Side-chain swaps in a minibinder against a Caldalkalibacillus thermarum amidase

The binder covered a surface formed by a strand, its flanking loops and a neighbouring helix of the N-acetylmuramoyl-L-alanine amidase from Caldalkalibacillus thermarum. All structures and binding effects described here were computed, not measured.

Target sequence: MPSIKQDLVPSSVKNVRPGYPMTPKWITIHETDNFNPGAGAKNHATWLKNGASGLSRGWHFTVDDTYIIQSIPTNESTWHAGDGPNGTGNRHSIGIEICVNPDSDYEAAKVNAAWLVRKLMKDHNILLKG

Starting binder, 90 residues: MSSALDDLSEEEQLERLRALIEPILEVMDDLKREYGVPDAAAEIPKEELDGHLPRQADVYARTRDGERVRVRIRWDDDTGWVPEPAVVLR

Backbone model:
Amino acid sequence: MPSIKQDLVPSSVKNVRPGYPMTPKWITIHETDNFNPGAGAKNHATWLKNGASGLSRGWHFTVDDTYIIQSIPTNESTWHAGDGPNGTGNRHSIGIEICVNPDSDYEAAKVNAAWLVRKLMKDHNILLKG
Amino acid sequence: MSSALDDLSEEEQLERLRALIEPILEVMDDLKREYGVPDAAAEIPKEELDGHLPRQADVYARTRDGERVRVRIRWDDDTGWVPEPAVVLR
Repeated sequence: MPSIKQDLVPSSVKNVRPGYPMTPKWITIHETDNFNPGAGAKNHATWLKNGASGLSRGWHFTVDDTYIIQSIPTNESTWHAGDGPNGTGNRHSIGIEICVNPDSDYEAAKVNAAWLVRKLMKDHNILLKG
Repeated sequence: MSSALDDLSEEEQLERLRALIEPILEVMDDLKREYGVPDAAAEIPKEELDGHLPRQADVYARTRDGERVRVRIRWDDDTGWVPEPAVVLR
């Protein structure tokens, strides 16, 4: 059974973790599109913590065959949807990135992504109890 | 009647979601290849998250001209997850 590993971006890294409050309304799925060997969940989480090369970029979870890593709390917005500061996706969705590096078992990564989506659906119901 | 809403096991729920992830990723690849864009994203709406399995997901990409393209994937009780034809959004 997979578990979520928290590896949060420090709040001082504003270009990745701007700190705006958010109540999630949906889940957005991306692929990392990083096909380099070693470009798994830990690699991406470290890149975000180190400031994302100065880009305005960030997401909540990175998933590969081995890890599900949370980089940003689900009650904060991110830049993952690319639809601008007033865009519904950026302001209201949980962003998941699925890794595509050749040294990850892509079928296992998809299984972990499905598990995460289900857990986030359940966690949202728990937060509504509140 | 309301009890008819409940009864996929955890294993069945995970299998339906796994069966959704695959066409999402395939559609994302198709859109990137067709439009030559670096990124695509899929959205699962919140009303589908409130303790029920989703019945649709939308996959988006942006063309080089800046237009959005959407492929909607819908659950069909007979055939499973079915992608609809791509729509260019204005």

The binder's first helix lay along the target helix, setting Leu14, Leu17, Ile21 and Leu25 against a stretch from target Tyr106 to Arg118. Binder Glu10 and Glu22 formed salt bridges with target Arg118 and Lys110, respectively, and binder Lys32 with target Glu31 and Asp33. The binder's first strand and the following loop made backbone hydrogen bonds from Ala42, Ile44 and Lys46 to target Ile29, Ile27 and Lys25. Each variant was built on the running best, initially this design, and compared with it.

L25F/D39E scored far below the starting design. In the binder helix, Leu25 had touched target Glu31, Ile98, Tyr106 and Lys110; phenylalanine traded the last two for Ile29 and His30. Binder Glu39, in a loop, gained a hydrogen bond to target His30, and the pose shifted. The ring may have displaced the helix, although neither swap was tested alone.

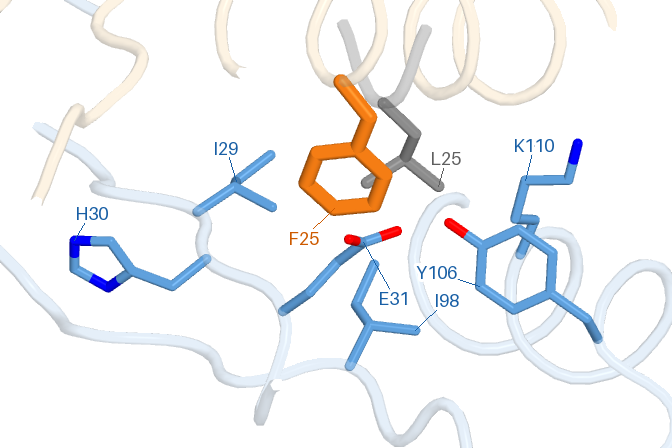
L25F beside target Ile29, His30, Glu31, Ile98, Tyr106 and Lys110, with the old side chain gray, the new one orange and target residues blue. Here and below, any dashes link polar atoms that lie close in one sampled model; some don't hold up in repeat predictions, and the text doesn't count them.

R18F was predicted to impair binding. Arginine at this binder helix position had rested on target Val111, and phenylalanine kept that contact while adding Lys110. The contacts did not explain the decline.

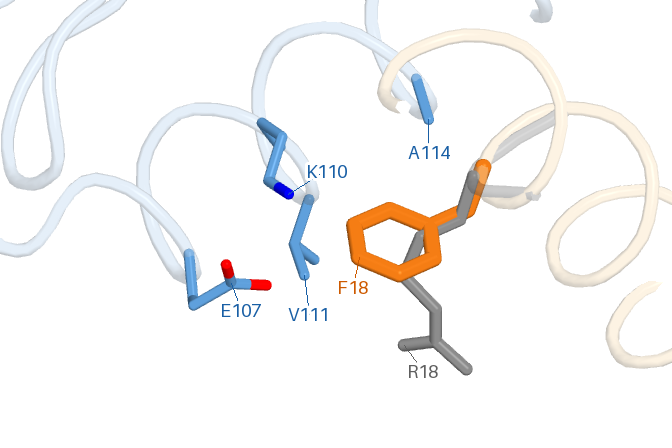
R18F with target Glu107, Lys110, Val111 and Ala114.

With A42V/E48D, predicted affinity fell. Valine in the binder strand lost alanine's backbone hydrogen bond to target Ile29, and the bond from binder Lys46 to target Lys25 also disappeared. Binder loop position 48 had no lasting contact in either form, so a plausible cause was that the branched valine disturbed strand pairing.

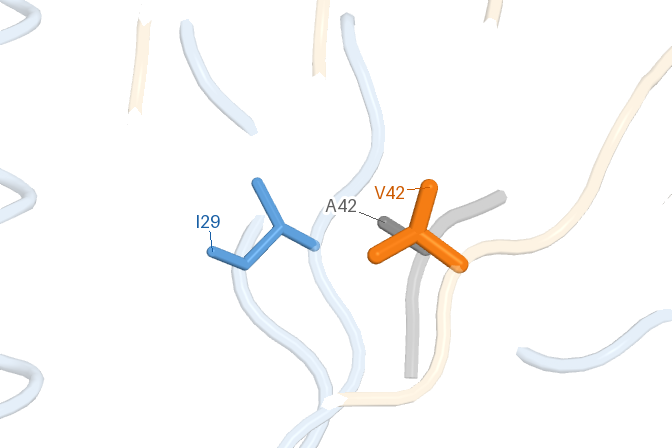
A42V next to target Ile29.

A42Y/L49E was inferior by the score. Tyrosine lay against target Thr28 and Ile29, but the same two backbone bonds were lost, and binder loop position 49 gave up a glancing contact with target Asn125. The added side-chain contact apparently did not make up for poorer strand pairing.

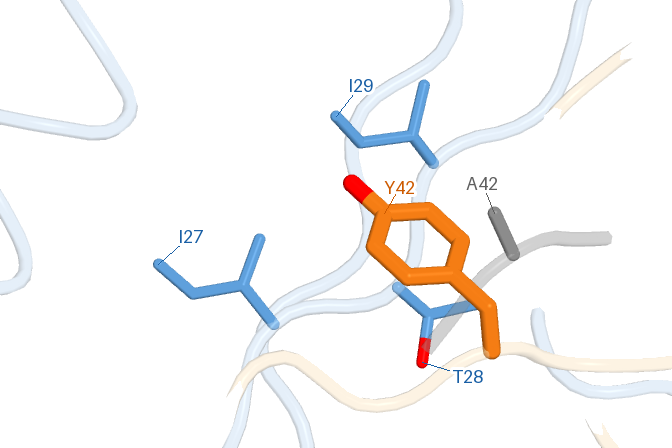
A42Y with target Ile27, Thr28 and Ile29.

I44L/D50G scored about level with the running best. Leucine preserved the binder strand's backbone bond to target Ile27, while binder loop position 50 had no stable contact before or after. The pose shifted without evident benefit, and the swaps were not kept.

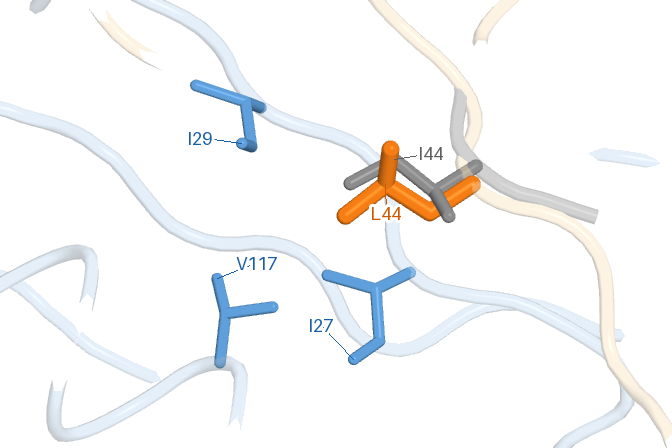
I44L among target Ile27, Ile29 and Val117.

P45S left predicted affinity essentially unchanged. Proline in the binder strand had only grazed target Lys25 and Trp26, and serine only grazed Met121. Binder Ile44 gained contact with target Val117 as binder Lys46 lost its backbone bond, changes that may have offset each other.

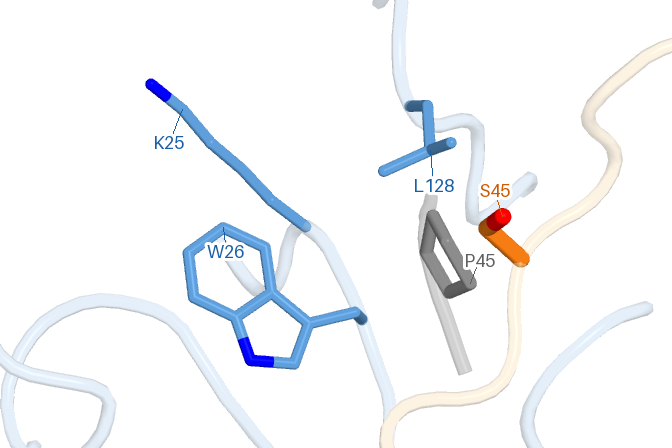
P45S near target Lys25, Trp26 and Leu128.

The predicted effect of I21E/I44M was strongly negative. Binder Ile21 had sat against target Lys110 and Ala114, and binder Ile44 had paired with target Ile27, but the variant could not be placed reliably on the target. Burying a charge at position 21 could have been costly, though there were no trustworthy new contacts to support that reading.

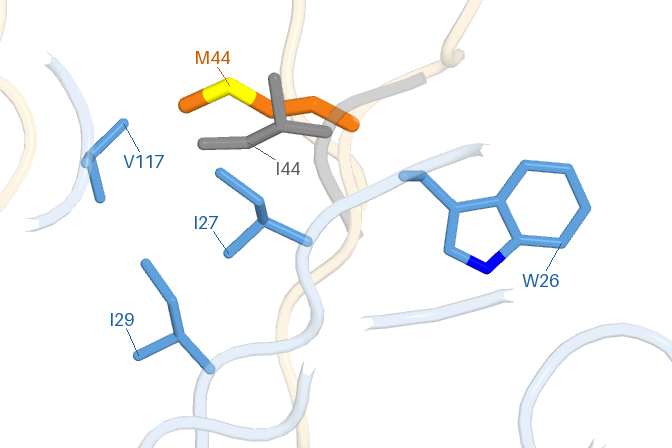
I44M with target Trp26, Ile27, Ile29 and Val117, the variant laid onto the earlier design's pose.

Q13D/L25H made no appreciable difference to the score. In the binder helix, Asp13 replaced glutamine's hydrogen bond to target Arg118 with a salt bridge. Binder His25 lost leucine's contacts with target Ile98 and Lys110 but hydrogen-bonded to Glu31 and Tyr106. New polar interactions may have balanced the lost packing.

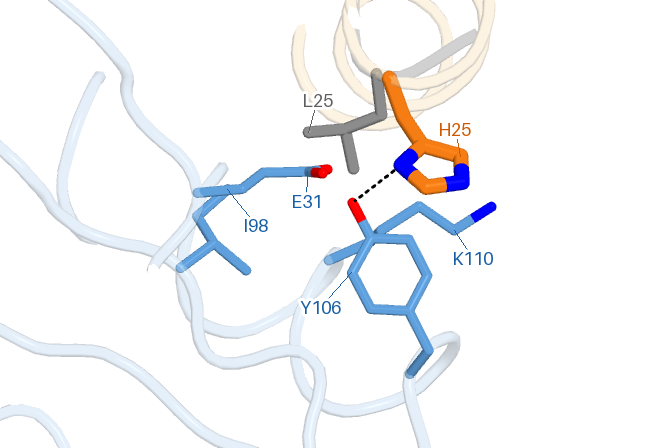
L25H among target Glu31, Ile98, Tyr106 and Lys110.

K32N scored below the running best. Lysine in the binder helix had bridged to target Glu31 and Asp33, whereas the shorter, neutral asparagine held no consistent contact. This single swap suggested that a long, positive side chain suited the acidic patch.

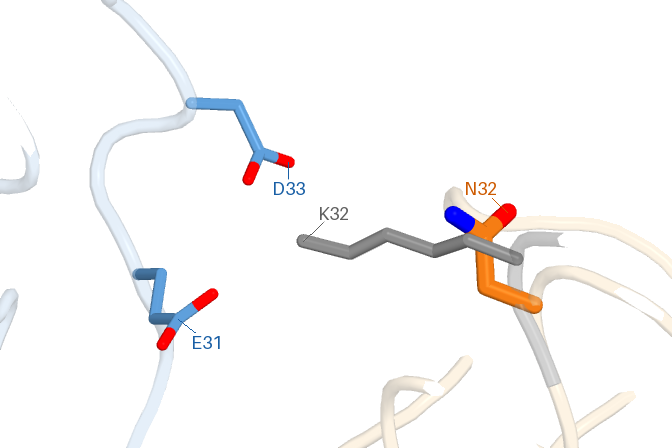
K32N opposite target Glu31 and Asp33.

For K32P/L49H, predicted affinity fell sharply. Proline removed the same salt bridges, and binder His49 lost leucine's faint contact with target Asn125. Proline lacks the backbone hydrogen that a helix uses for bonding, which could explain a larger loss than with asparagine, although the second swap may have contributed.

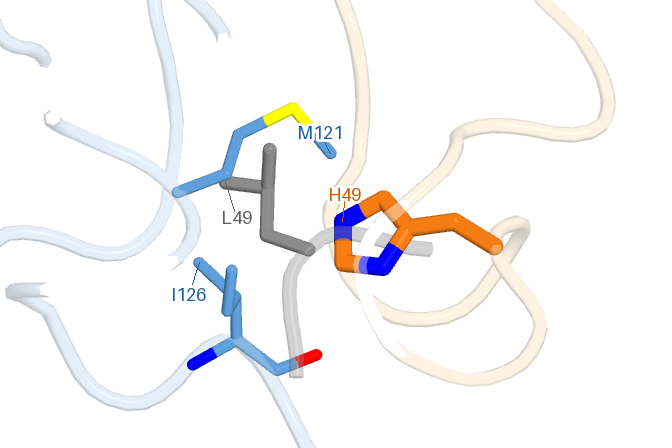
L49H with target Met121 and Ile126, the old binder laid onto the new pose.

I44L/K46M scored far above the starting design and became the running best. Binder Lys46 had touched target Lys25 and His124; methionine kept these and added Pro24, Trp26, Ile27 and Ile94. Binder Leu44 gained packing against target Ile29 and Met121, and both positions retained their backbone bonds. A flexible, uncharged side chain seemed to fit this largely hydrophobic pocket better than lysine. The earlier neutral result with I44L/D50G pointed toward Met46, but the two swaps may have worked together.

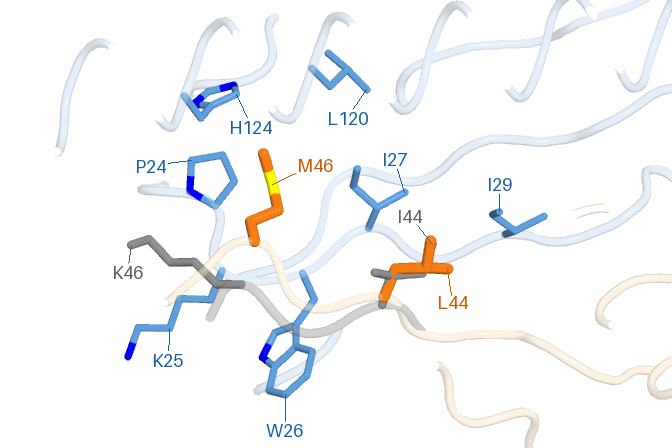
K46M and I44L with target Pro24, Lys25, Trp26, Ile27, Ile29, Leu120 and His124.

E22D was about equal to the new running best by the score. The shorter acid in the binder helix kept the salt bridge to target Lys110, though not the packing against it, and remained near the like-charged target Glu107. Charge seemed to matter more than length here. Binder Lys32 also lost its bridge to target Glu31 without apparent cost.

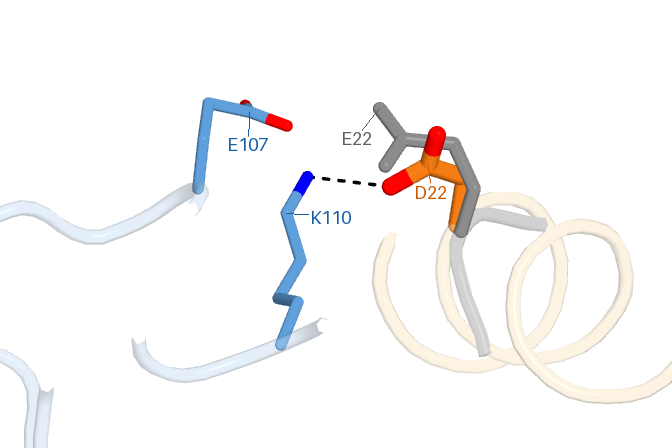
E22D beside target Glu107 and Lys110.

I21Q/L25M was predicted to impair binding severely. Binder Gln21 kept target Lys110 but lost Ala114, while binder Met25 kept target Glu31 but lost Ile98, Tyr106 and Lys110. Together the swaps appeared to loosen the hydrophobic centre of the helix interface.

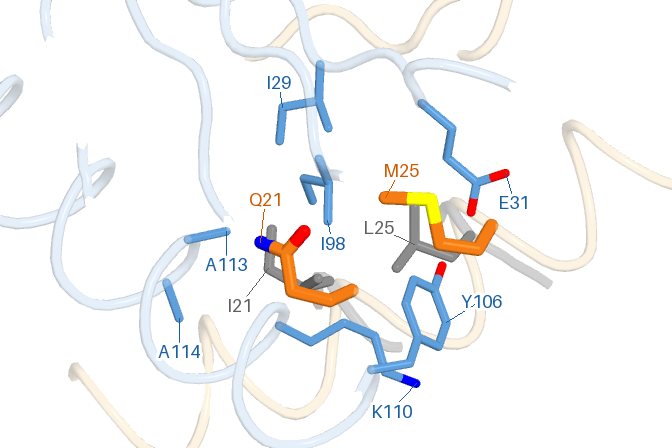
L25M and I21Q with target Glu31, Ile98, Tyr106, Lys110 and Ala114.

A42L/E47Q had a large negative predicted effect. Binder Leu42 retained the backbone bond to target Ile29 and added packing there, but binder Leu44 lost its own contact with that residue. In the binder loop, Gln47 only brushed target Lys25, against which glutamate had rested. Crowding between the leucines, loss of an acid near the lysine, or both could have been responsible.

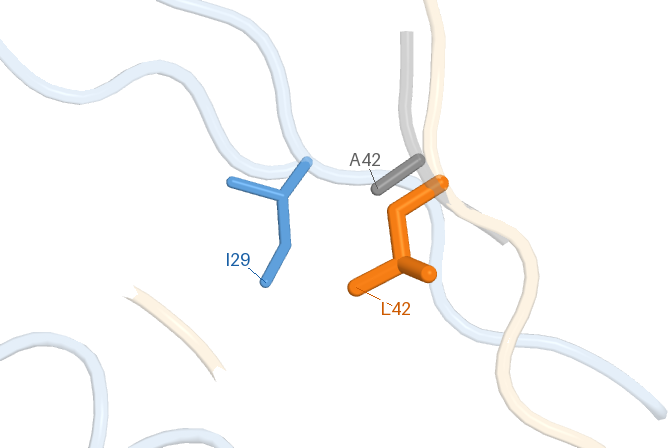
A42L next to target Ile29.

I21W/D39T scored below the running best. Tryptophan extended isoleucine's contacts to target Ile29, Ala113 and Val117 and hydrogen-bonded to the Lys110 backbone, while threonine removed a like charge near target Asp33. However, binder Arg18 and Glu22 lost packing against target Ala114 and Lys110. The bulky ring may have strained the fit, but the contacts gave no clear explanation.

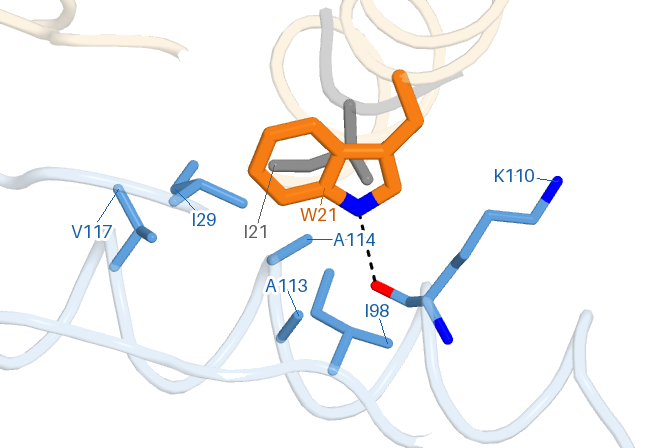
I21W among target Ile29, Ile98, Lys110, Ala113, Ala114 and Val117.

With E10D, predicted affinity held roughly steady. Aspartate, early in the binder helix, reproduced glutamate's packing and salt bridge with target Arg118, so either acid appeared adequate. The swap was not carried forward.

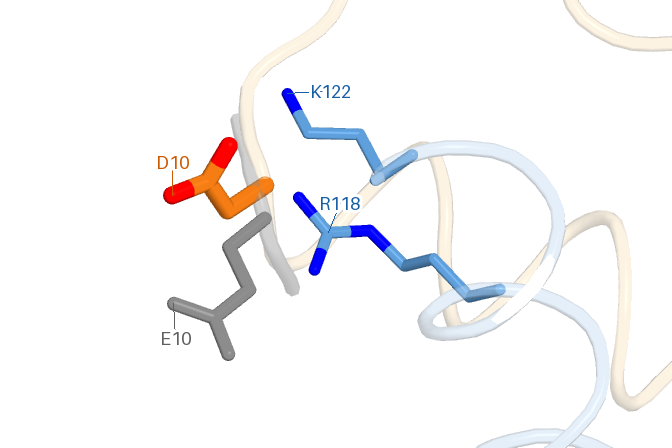
E10D near target Arg118 and Lys122.

H52F was predicted to improve binding and was kept. Histidine in this binder loop had made no persistent contact, whereas phenylalanine settled against target Met121 and Lys122, probably because its nonpolar ring suited methionine and the hydrocarbon part of lysine. Binder Met46 also gained a backbone hydrogen bond to target Asn125, and binder Glu47 reached target Leu128.

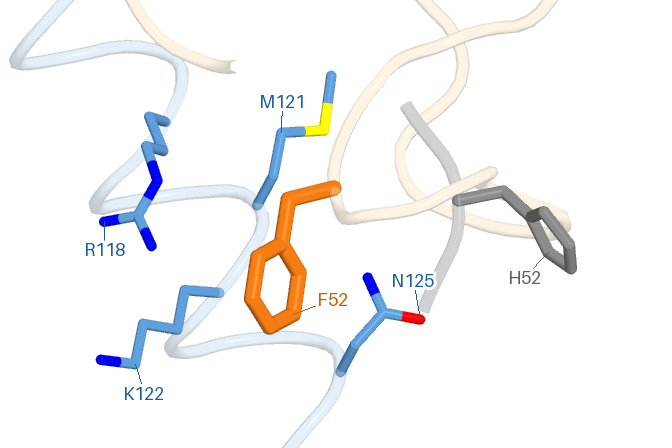
H52F with target Arg118, Met121, Lys122 and Asn125, the old binder laid onto the new pose.

The best design overall carried I44L/K46M/H52F. It was far superior to the start by the score, and its interface was predicted with confidence.

Final binder: MSSALDDLSEEEQLERLRALIEPILEVMDDLKREYGVPDAAAELPMEELDGFLPRQADVYARTRDGERVRVRIRWDDDTGWVPEPAVVLR

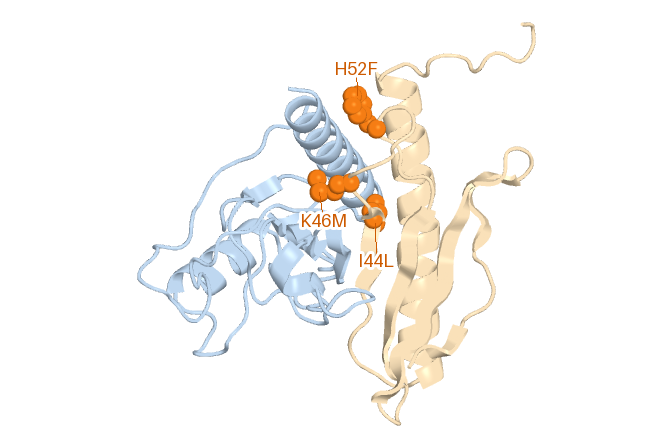
The final complex, with the target pale blue, the binder pale orange and the side chains changed from the start as orange spheres.

The predictions favored hydrophobic side chains where the target strand lay beside the end of the target helix. Binder Met46 occupied the pocket lined by target Pro24, Trp26, Ile27, Ile94 and Leu120, while binder Leu44 and Phe52 converged on target Met121. Along the binder helix, the preferred design retained Leu14 and Leu17, both untested, and medium-sized aliphatic residues at 21 and 25. Histidine at 25 was tolerated alongside Q13D, and was the only replacement there that kept contact with target Tyr106. Around this core, the predictions favored lysine at binder position 32 facing target Asp33, and accepted either acid at binder positions 10 and 22 facing target Arg118 and Lys110.

They also favored a small alanine at binder position 42, with backbone pairing to the target strand intact. Every variant with a larger residue there, a polar or bulky one at 21, or phenylalanine or methionine at 25 scored lower, although each carried a second swap. Phenylalanine at binder position 18 and loss of binder Lys32 were disfavored even as single swaps, and extra contacts alone were no assurance of higher predicted affinity.